Interviewer: A methionine lies on the strands of our target, an SSI family serine proteinase inhibitor from Streptomyces, with four aromatic side chains of a 66-residue minibinder gathered around it.

The target sequence is: MSIRYARAARSVPFLATTAAALAISMATPAMAAAPPGPSADLGILVFHGDDIRQYGLECAPDGGSHPDAGTACDQLRKVDGNLLTLRPGSHPACQKPETDPVDVEIMGRWNGMITVFNERYPNPKCAEVSAGLVVPVH

The starting binder is: QRYLILKNDDAFEELYKYYIKRIREFKKRNPGISPEDFSEYRRTVFKEPFKYVLDNDDDDDDDDEQ

Folding the sequences together gives this model.
Amino acid sequence: MSIRYARAARSVPFLATTAAALAISMATPAMAAAPPGPSADLGILVFHGDDIRQYGLECAPDGGSHPDAGTACDQLRKVDGNLLTLRPGSHPACQKPETDPVDVEIMGRWNGMITVFNERYPNPKCAEVSAGLVVPVH
Amino acid sequence: QRYLILKNDDAFEELYKYYIKRIREFKKRNPGISPEDFSEYRRTVFKEPFKYVLDNDDDDDDDDEQ
């Protein structure tokens, strides 16, 4: 049953649209403009209680299913994709007992490099103050 | 298979999809699992397919430290 059904359907008649790209390709080399910064394609998973939330974050260009990719990518650009900066710090919310834990996992690429992150926060407030610009904790 | 995972973009995407599928199926079969137990399961599943992403030292564990 694993036959070629999908193959015949997606022979991409869209590539026929490449003719349109040809006709307009006199456009400026805008694609050669200075790159907007390091590219990224990150999968973000948030575990809280019984919920598993999943977001995709793209940078350069900023997008994906992340609710505020621009802010998230701006923060990551400030730290050059160093996800360890999202760890719990000294904020008082992070010094409380682990009574309402939030687990965060991030996996993907930043600037062509595979990157991974796995962290537990003792509560949502700690997750928010530590990682909330990048990780939607709600 | 180990080195291919680190060098192949398509393999990474497939492993990520597989990881998500495994953990969601496990959560369905284990409703009410504690956060600690679920986290331990995810670490186990994550280590197997992503071992070379997290740790390039792929030796036969001779009980050196972590």

How should we read the results?

Designer: Every structure and binding outcome here is predicted by a model, not measured. Each variant is compared with the parent sequence, the best design so far, and all substitutions are in the binder.

Interviewer: Does E13Y/Y19F/R42L leave affinity intact?

Designer: No, predicted affinity drops sharply, and no reliable pose remains. Y19F, in helix 1, removes the hydroxyl that bonds to target E105, and R42L, in helix 2, removes salt bridges to target D103 and E105. Those losses may outweigh any relief from removing the charge near target D41.

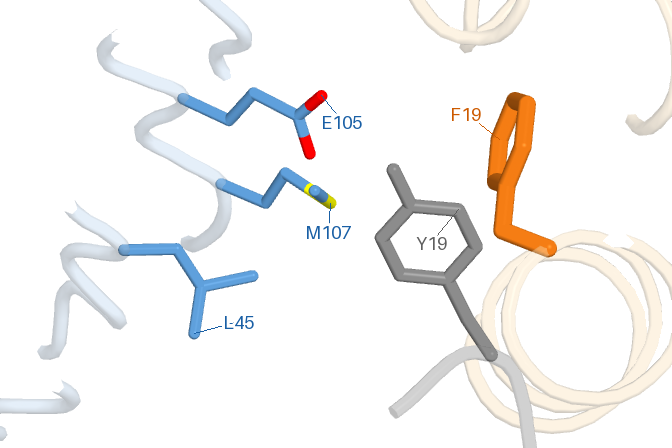
Y19F is overlaid on the parent pose, with the old side chain gray, the new one orange and target L45, E105 and M107 blue. Throughout, dashed lines are the polar contacts of just the one model drawn; the description keeps to bonds found in a majority of the models.

Interviewer: Does N8E/F12L/R42N reduce affinity?

Designer: Yes, predicted affinity falls steeply, leaving the binder's placement uncertain. Loop residue N8 only grazes target R109 in the parent sequence, so likelier causes are losing the R42 charge and the F12 ring, which covers target M107, G108 and I114.

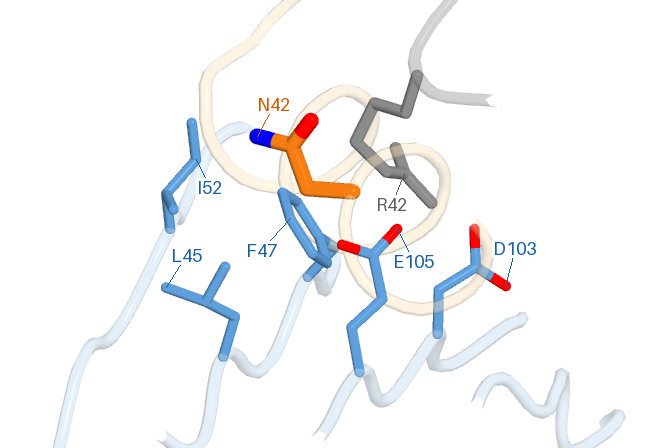
R42N is overlaid on the parent pose near target F47, D103 and E105.

Interviewer: Does Y16V/E36D/F38L strengthen binding?

Designer: No, modelled binding gets much weaker, with no convincing complex. Y16 normally rests on target G43 and M107, and F38 on target F47 and I52, so smaller side chains may leave gaps. E36 has little contact to lose.

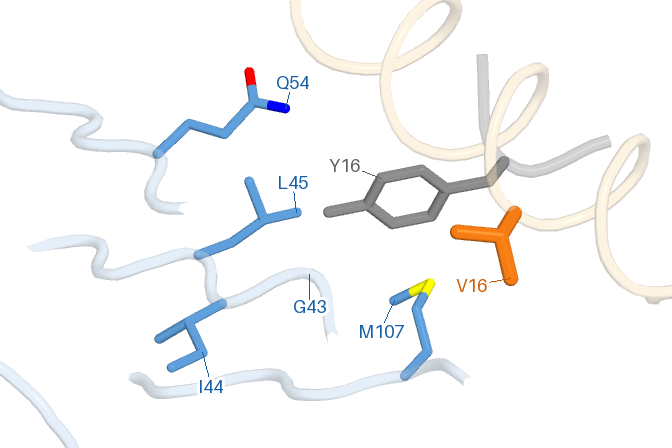
Y16V is shown with target G43, L45, Q54 and M107.

Interviewer: What do you predict for target engagement with R42K?

Designer: Probably far weaker engagement, as the model finds no dependable pose. R42 lies against target F47 while bridging to D103 and E105. Lysine keeps the charge, so I infer that arginine's flat, branched tip is needed to serve all three.

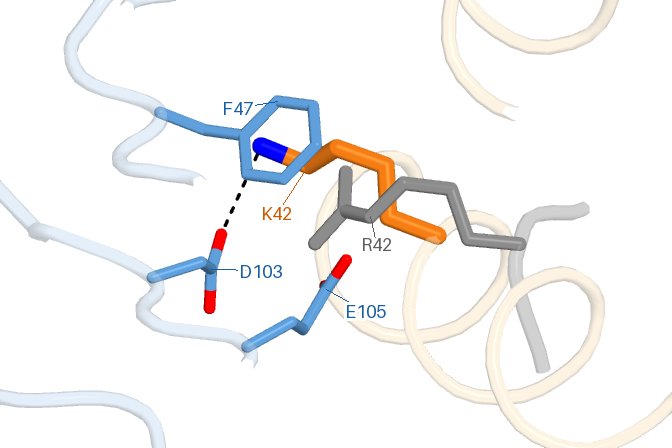
R42K is shown with target F47, D103 and E105.

Interviewer: Is I20M/R24L/F46L a stronger or weaker binder than the parent sequence?

Designer: Weaker, in the prediction. M20 keeps target L45 but loses Q54, L24 scarcely reaches target I52, and L46 leaves target M107 and V116 for N118. New hydrogen bonds from binder Y16 and S39 apparently cannot offset the thinner packing.

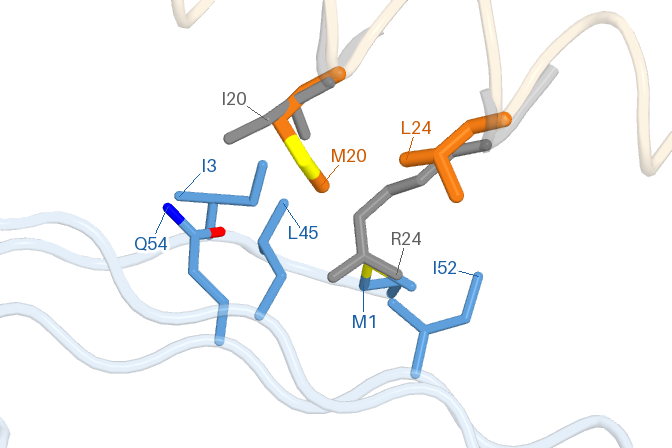
I20M/R24L is shown with target L45, I52 and Q54.

Interviewer: Does affinity survive R24W/F38W/F46Y?

Designer: No, predicted affinity drops heavily, without a trustworthy pose. Binder R24 and F38 both touch target I52, so two tryptophans might crowd it, though I cannot separate their effects from that of F46Y.

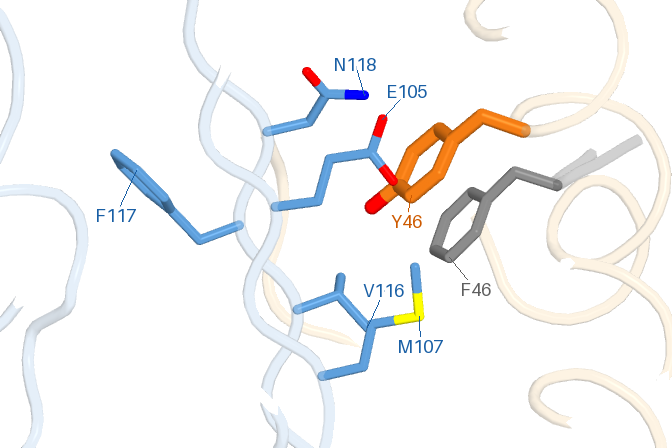
F46Y is shown with target E105, M107, V116 and N118.

Interviewer: Does I23L lower affinity?

Designer: Yes, computed affinity falls a long way, and the binder has no clear placement. I23 sits in helix 1 against target F47. Leucine is the same size and similarly hydrophobic, which suggests that branching matters here.

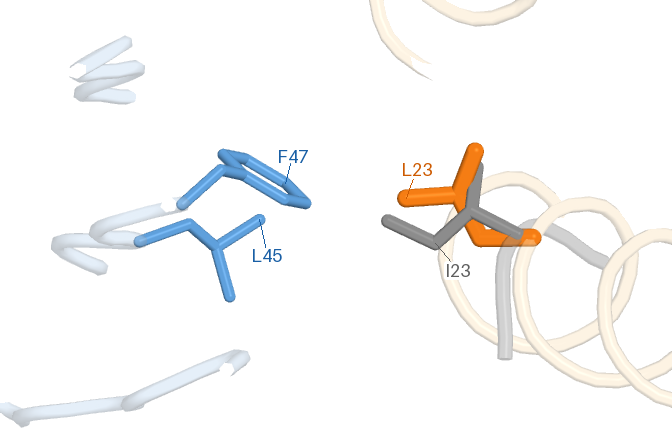
I23L is shown with target L45 and F47.

Interviewer: Does F12T/I23F/P35D make binding stronger?

Designer: No, predicted binding is far weaker, with no credible arrangement. The variant removes the ring over target M107, adds bulk against target F47 and puts a charge beside target P101. Any of these could contribute.

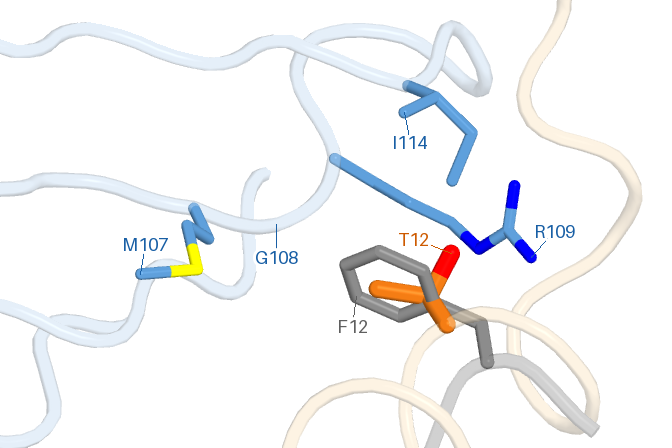
F12T is overlaid on the parent pose near target M107, G108, R109 and I114.

Interviewer: Predict the consequence of R24Y for engagement.

Designer: Probably no real change, so the parent sequence stays. Tyrosine lies against target I52 as arginine does, suggesting that this contact needs no charge. The pose shifts, and binder P35 trades target P101 and R120 for G49.

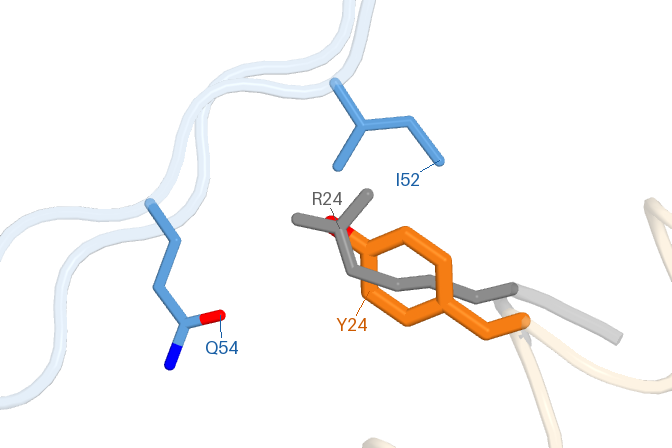
R24Y is shown with target I52 and Q54.

Interviewer: Is Q1S/Y3Q/E13D stronger or weaker than the parent sequence?

Designer: Stronger, by prediction, and it becomes the parent sequence. The shorter acid at position 13 no longer sits close to target D41 and brushes R109 instead, plausibly easing repulsion. Binder E36 also gains a salt bridge to target R120. Positions 1 and 3 make no steady contact before or after, but their contribution cannot be excluded.

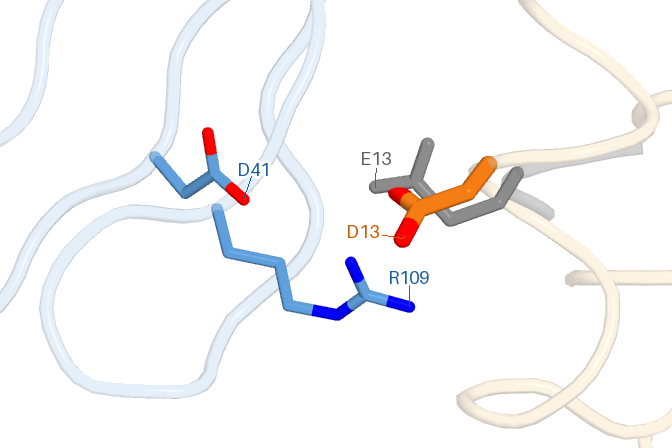
E13D is shown with target D41 and R109.

Interviewer: Does F46R leave affinity intact?

Designer: Predicted affinity actually increases, and R46 is carried forward. This helix 2 position gives up target V116 but keeps M107 and adds a salt bridge to E105. Arginine's long stem can apparently cover the methionine while its tip reaches the acid. Binder V53 also picks up target I114.

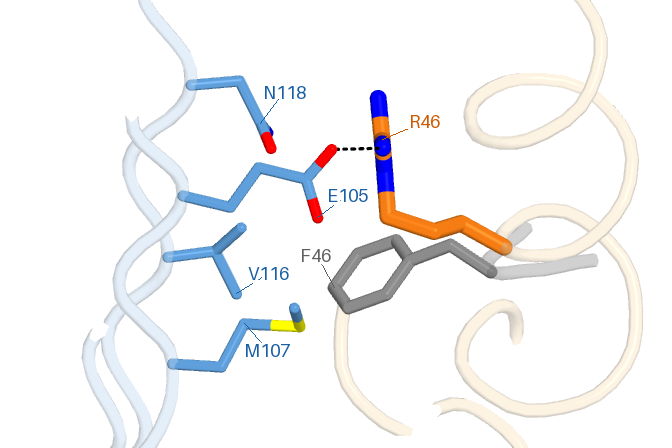
F46R is shown with target E105, M107, V116 and N118.

Interviewer: Does R46Y reduce affinity?

Designer: Yes, modelled affinity decreases, so R46 stays. Tyrosine contacts target M107 and V116, as phenylalanine does, but lacks the bridge to target E105. That supports charge pairing as the reason for arginine's advantage.

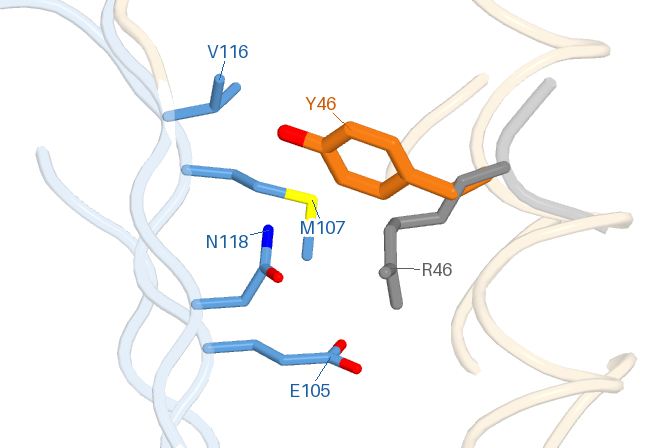
R46Y is shown with target E105, M107, V116 and N118.

Interviewer: Does K7P/D9S/P49M strengthen binding?

Designer: Yes, predicted binding strengthens greatly, and all three substitutions join the parent sequence. In the loop, P7 lightly touches target M113 and I114, where lysine has no steady contact, and S9 swaps a salt bridge to target R109 for a backbone hydrogen bond. Position 49 stays off the interface.

Elsewhere, binder S1 gains a hydrogen bond to target E119, and binder Q3 to the backbone of target G81 and L83, while binder V53 and L54 lose their packing. Proline may stiffen the loop, and removing one may steady helix 2, but neither effect is isolated.

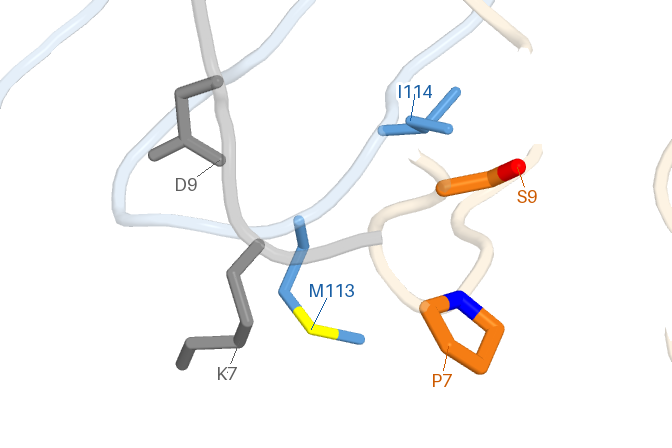
K7P/D9S is shown with target M113 and I114.

Interviewer: What should S39P do to engagement?

Designer: Little change is expected, and it is not kept. Either residue at this helix 2 position only skims target D103 and R120. Binder R42 loses its bridge to target E105, while binder Y19 gains packing there.

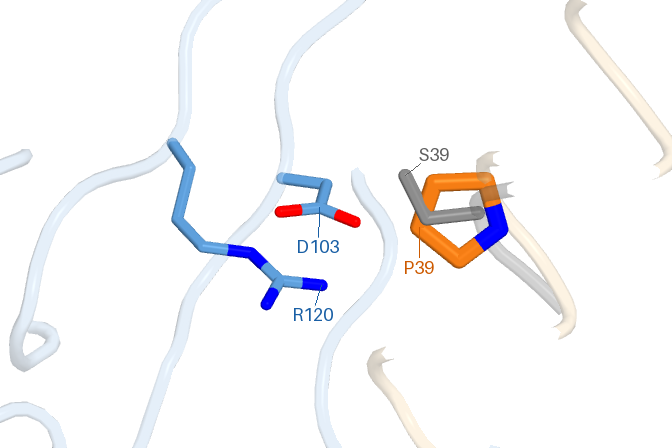
S39P is shown with target D103 and R120.

Interviewer: Is P35S a stronger or weaker binder?

Designer: Neither, it is predicted to be about on par, so P35 stays. Serine keeps the backbone hydrogen bond to target R120 and adds another through its side chain, but binder S1 loses its bond to target E119.

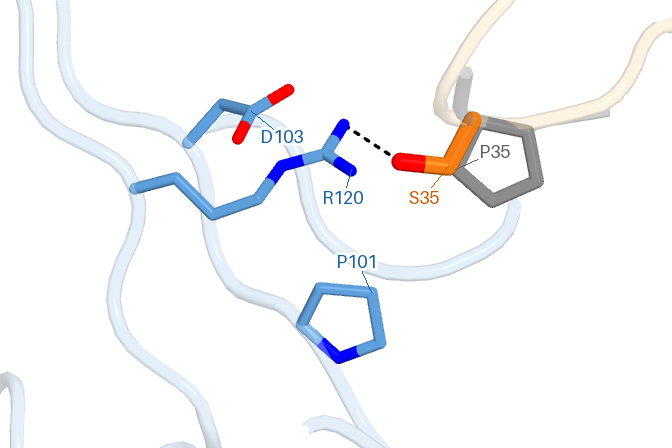
P35S is shown with target P101, D103 and R120.

Interviewer: Does Q3L preserve affinity?

Designer: Yes, computed affinity is about the same, and the parent sequence stands. In the binder's strand, Q3 hydrogen-bonds to target G81, L83 and T115, whereas leucine retains only packing against target L84. A new backbone bond between binder R2 and target N118 may compensate.

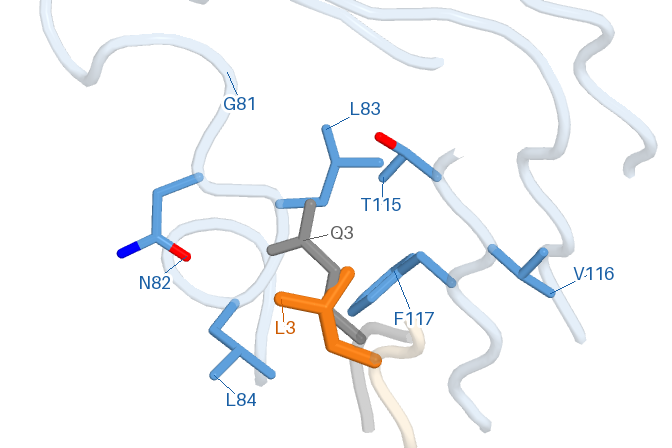
Q3L is shown with target G81, L83, L84 and T115.

Interviewer: Does I5Y/D13Q/I20N reduce affinity?

Designer: Yes, predicted affinity decreases. Strand residue Y5 keeps target M113 and adds T115, but D13Q removes the salt bridge the parent sequence now makes to target R109, and N20 largely withdraws from target L45 and Q54. Lost charge pairing and hydrophobic cover could both matter.

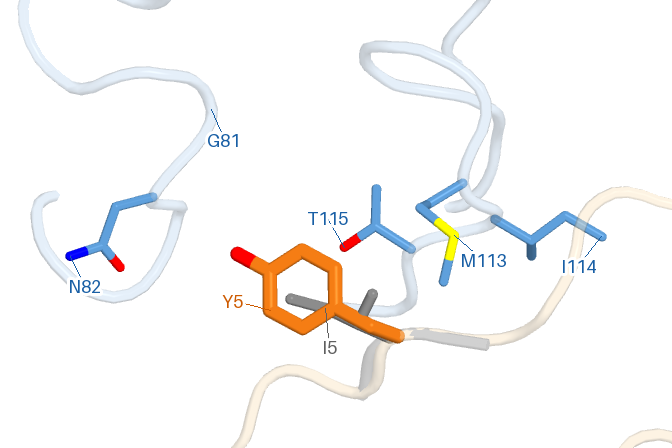
I5Y is shown with target M113, I114 and T115.

Interviewer: Does K27R/E36A/F50Y tighten binding?

Designer: No, modelled binding stays about the same, and nothing is kept. R27 retains the salt bridge to target D50 and bonds to its backbone, but loses target I52. A36 sheds both attraction to target R120 and repulsion from target E98, which may cancel. Y50 rests on target V116 as phenylalanine does.

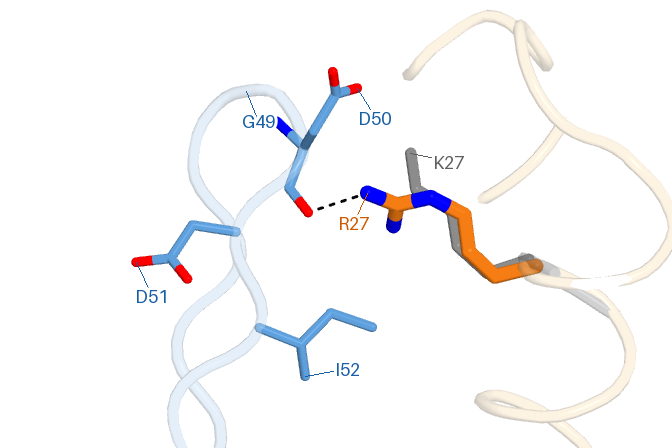
K27R is shown with target G49, D50, D51 and I52.

Interviewer: Which design comes out best overall?

Designer: The one carrying Q1S/Y3Q/K7P/D9S/E13D/F46R/P49M, with a confidently modelled interface and far better predicted binding than the start.

Its sequence is: SRQLILPNSDAFDELYKYYIKRIREFKKRNPGISPEDFSEYRRTVRKEMFKYVLDNDDDDDDDDEQ

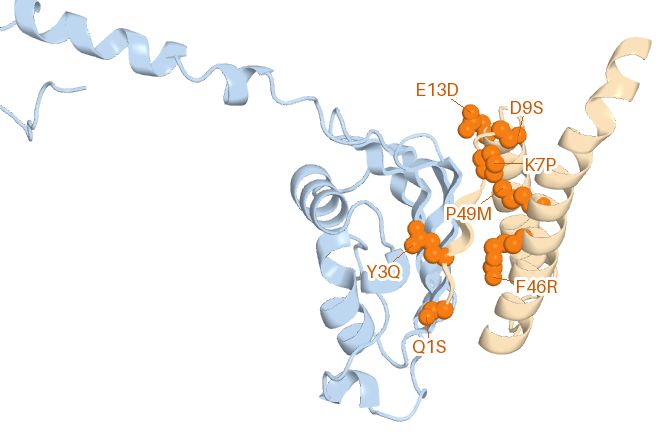
The whole complex shows the target in pale blue and the binder in pale orange, with side chains that differ from the start as orange spheres.

Interviewer: What does this target want from a binder?

Designer: The predictions favor arginines at binder positions 42 and 46, facing the target's acidic D103 and E105 patch. Around them, they favor aromatic F12, Y16 and Y19 over target M107, I23 and F38 against target F47, and I20 on target L45, although of these only I23 is varied alone.

At the edge, the favored design pairs its L4 and L6 backbone with target V116 and I114, and sets D13 against target R109 and K27 against target D50. Binder P7, S9 and M49 are favored as a group, while positions 3, 24, 35 and 39 each tolerate an alternative.

The predictions argue against an aromatic ring in place of R46, against shrinking several packing residues together, and against assuming that similar side chains are interchangeable, as with lysine at 42 or leucine at 23.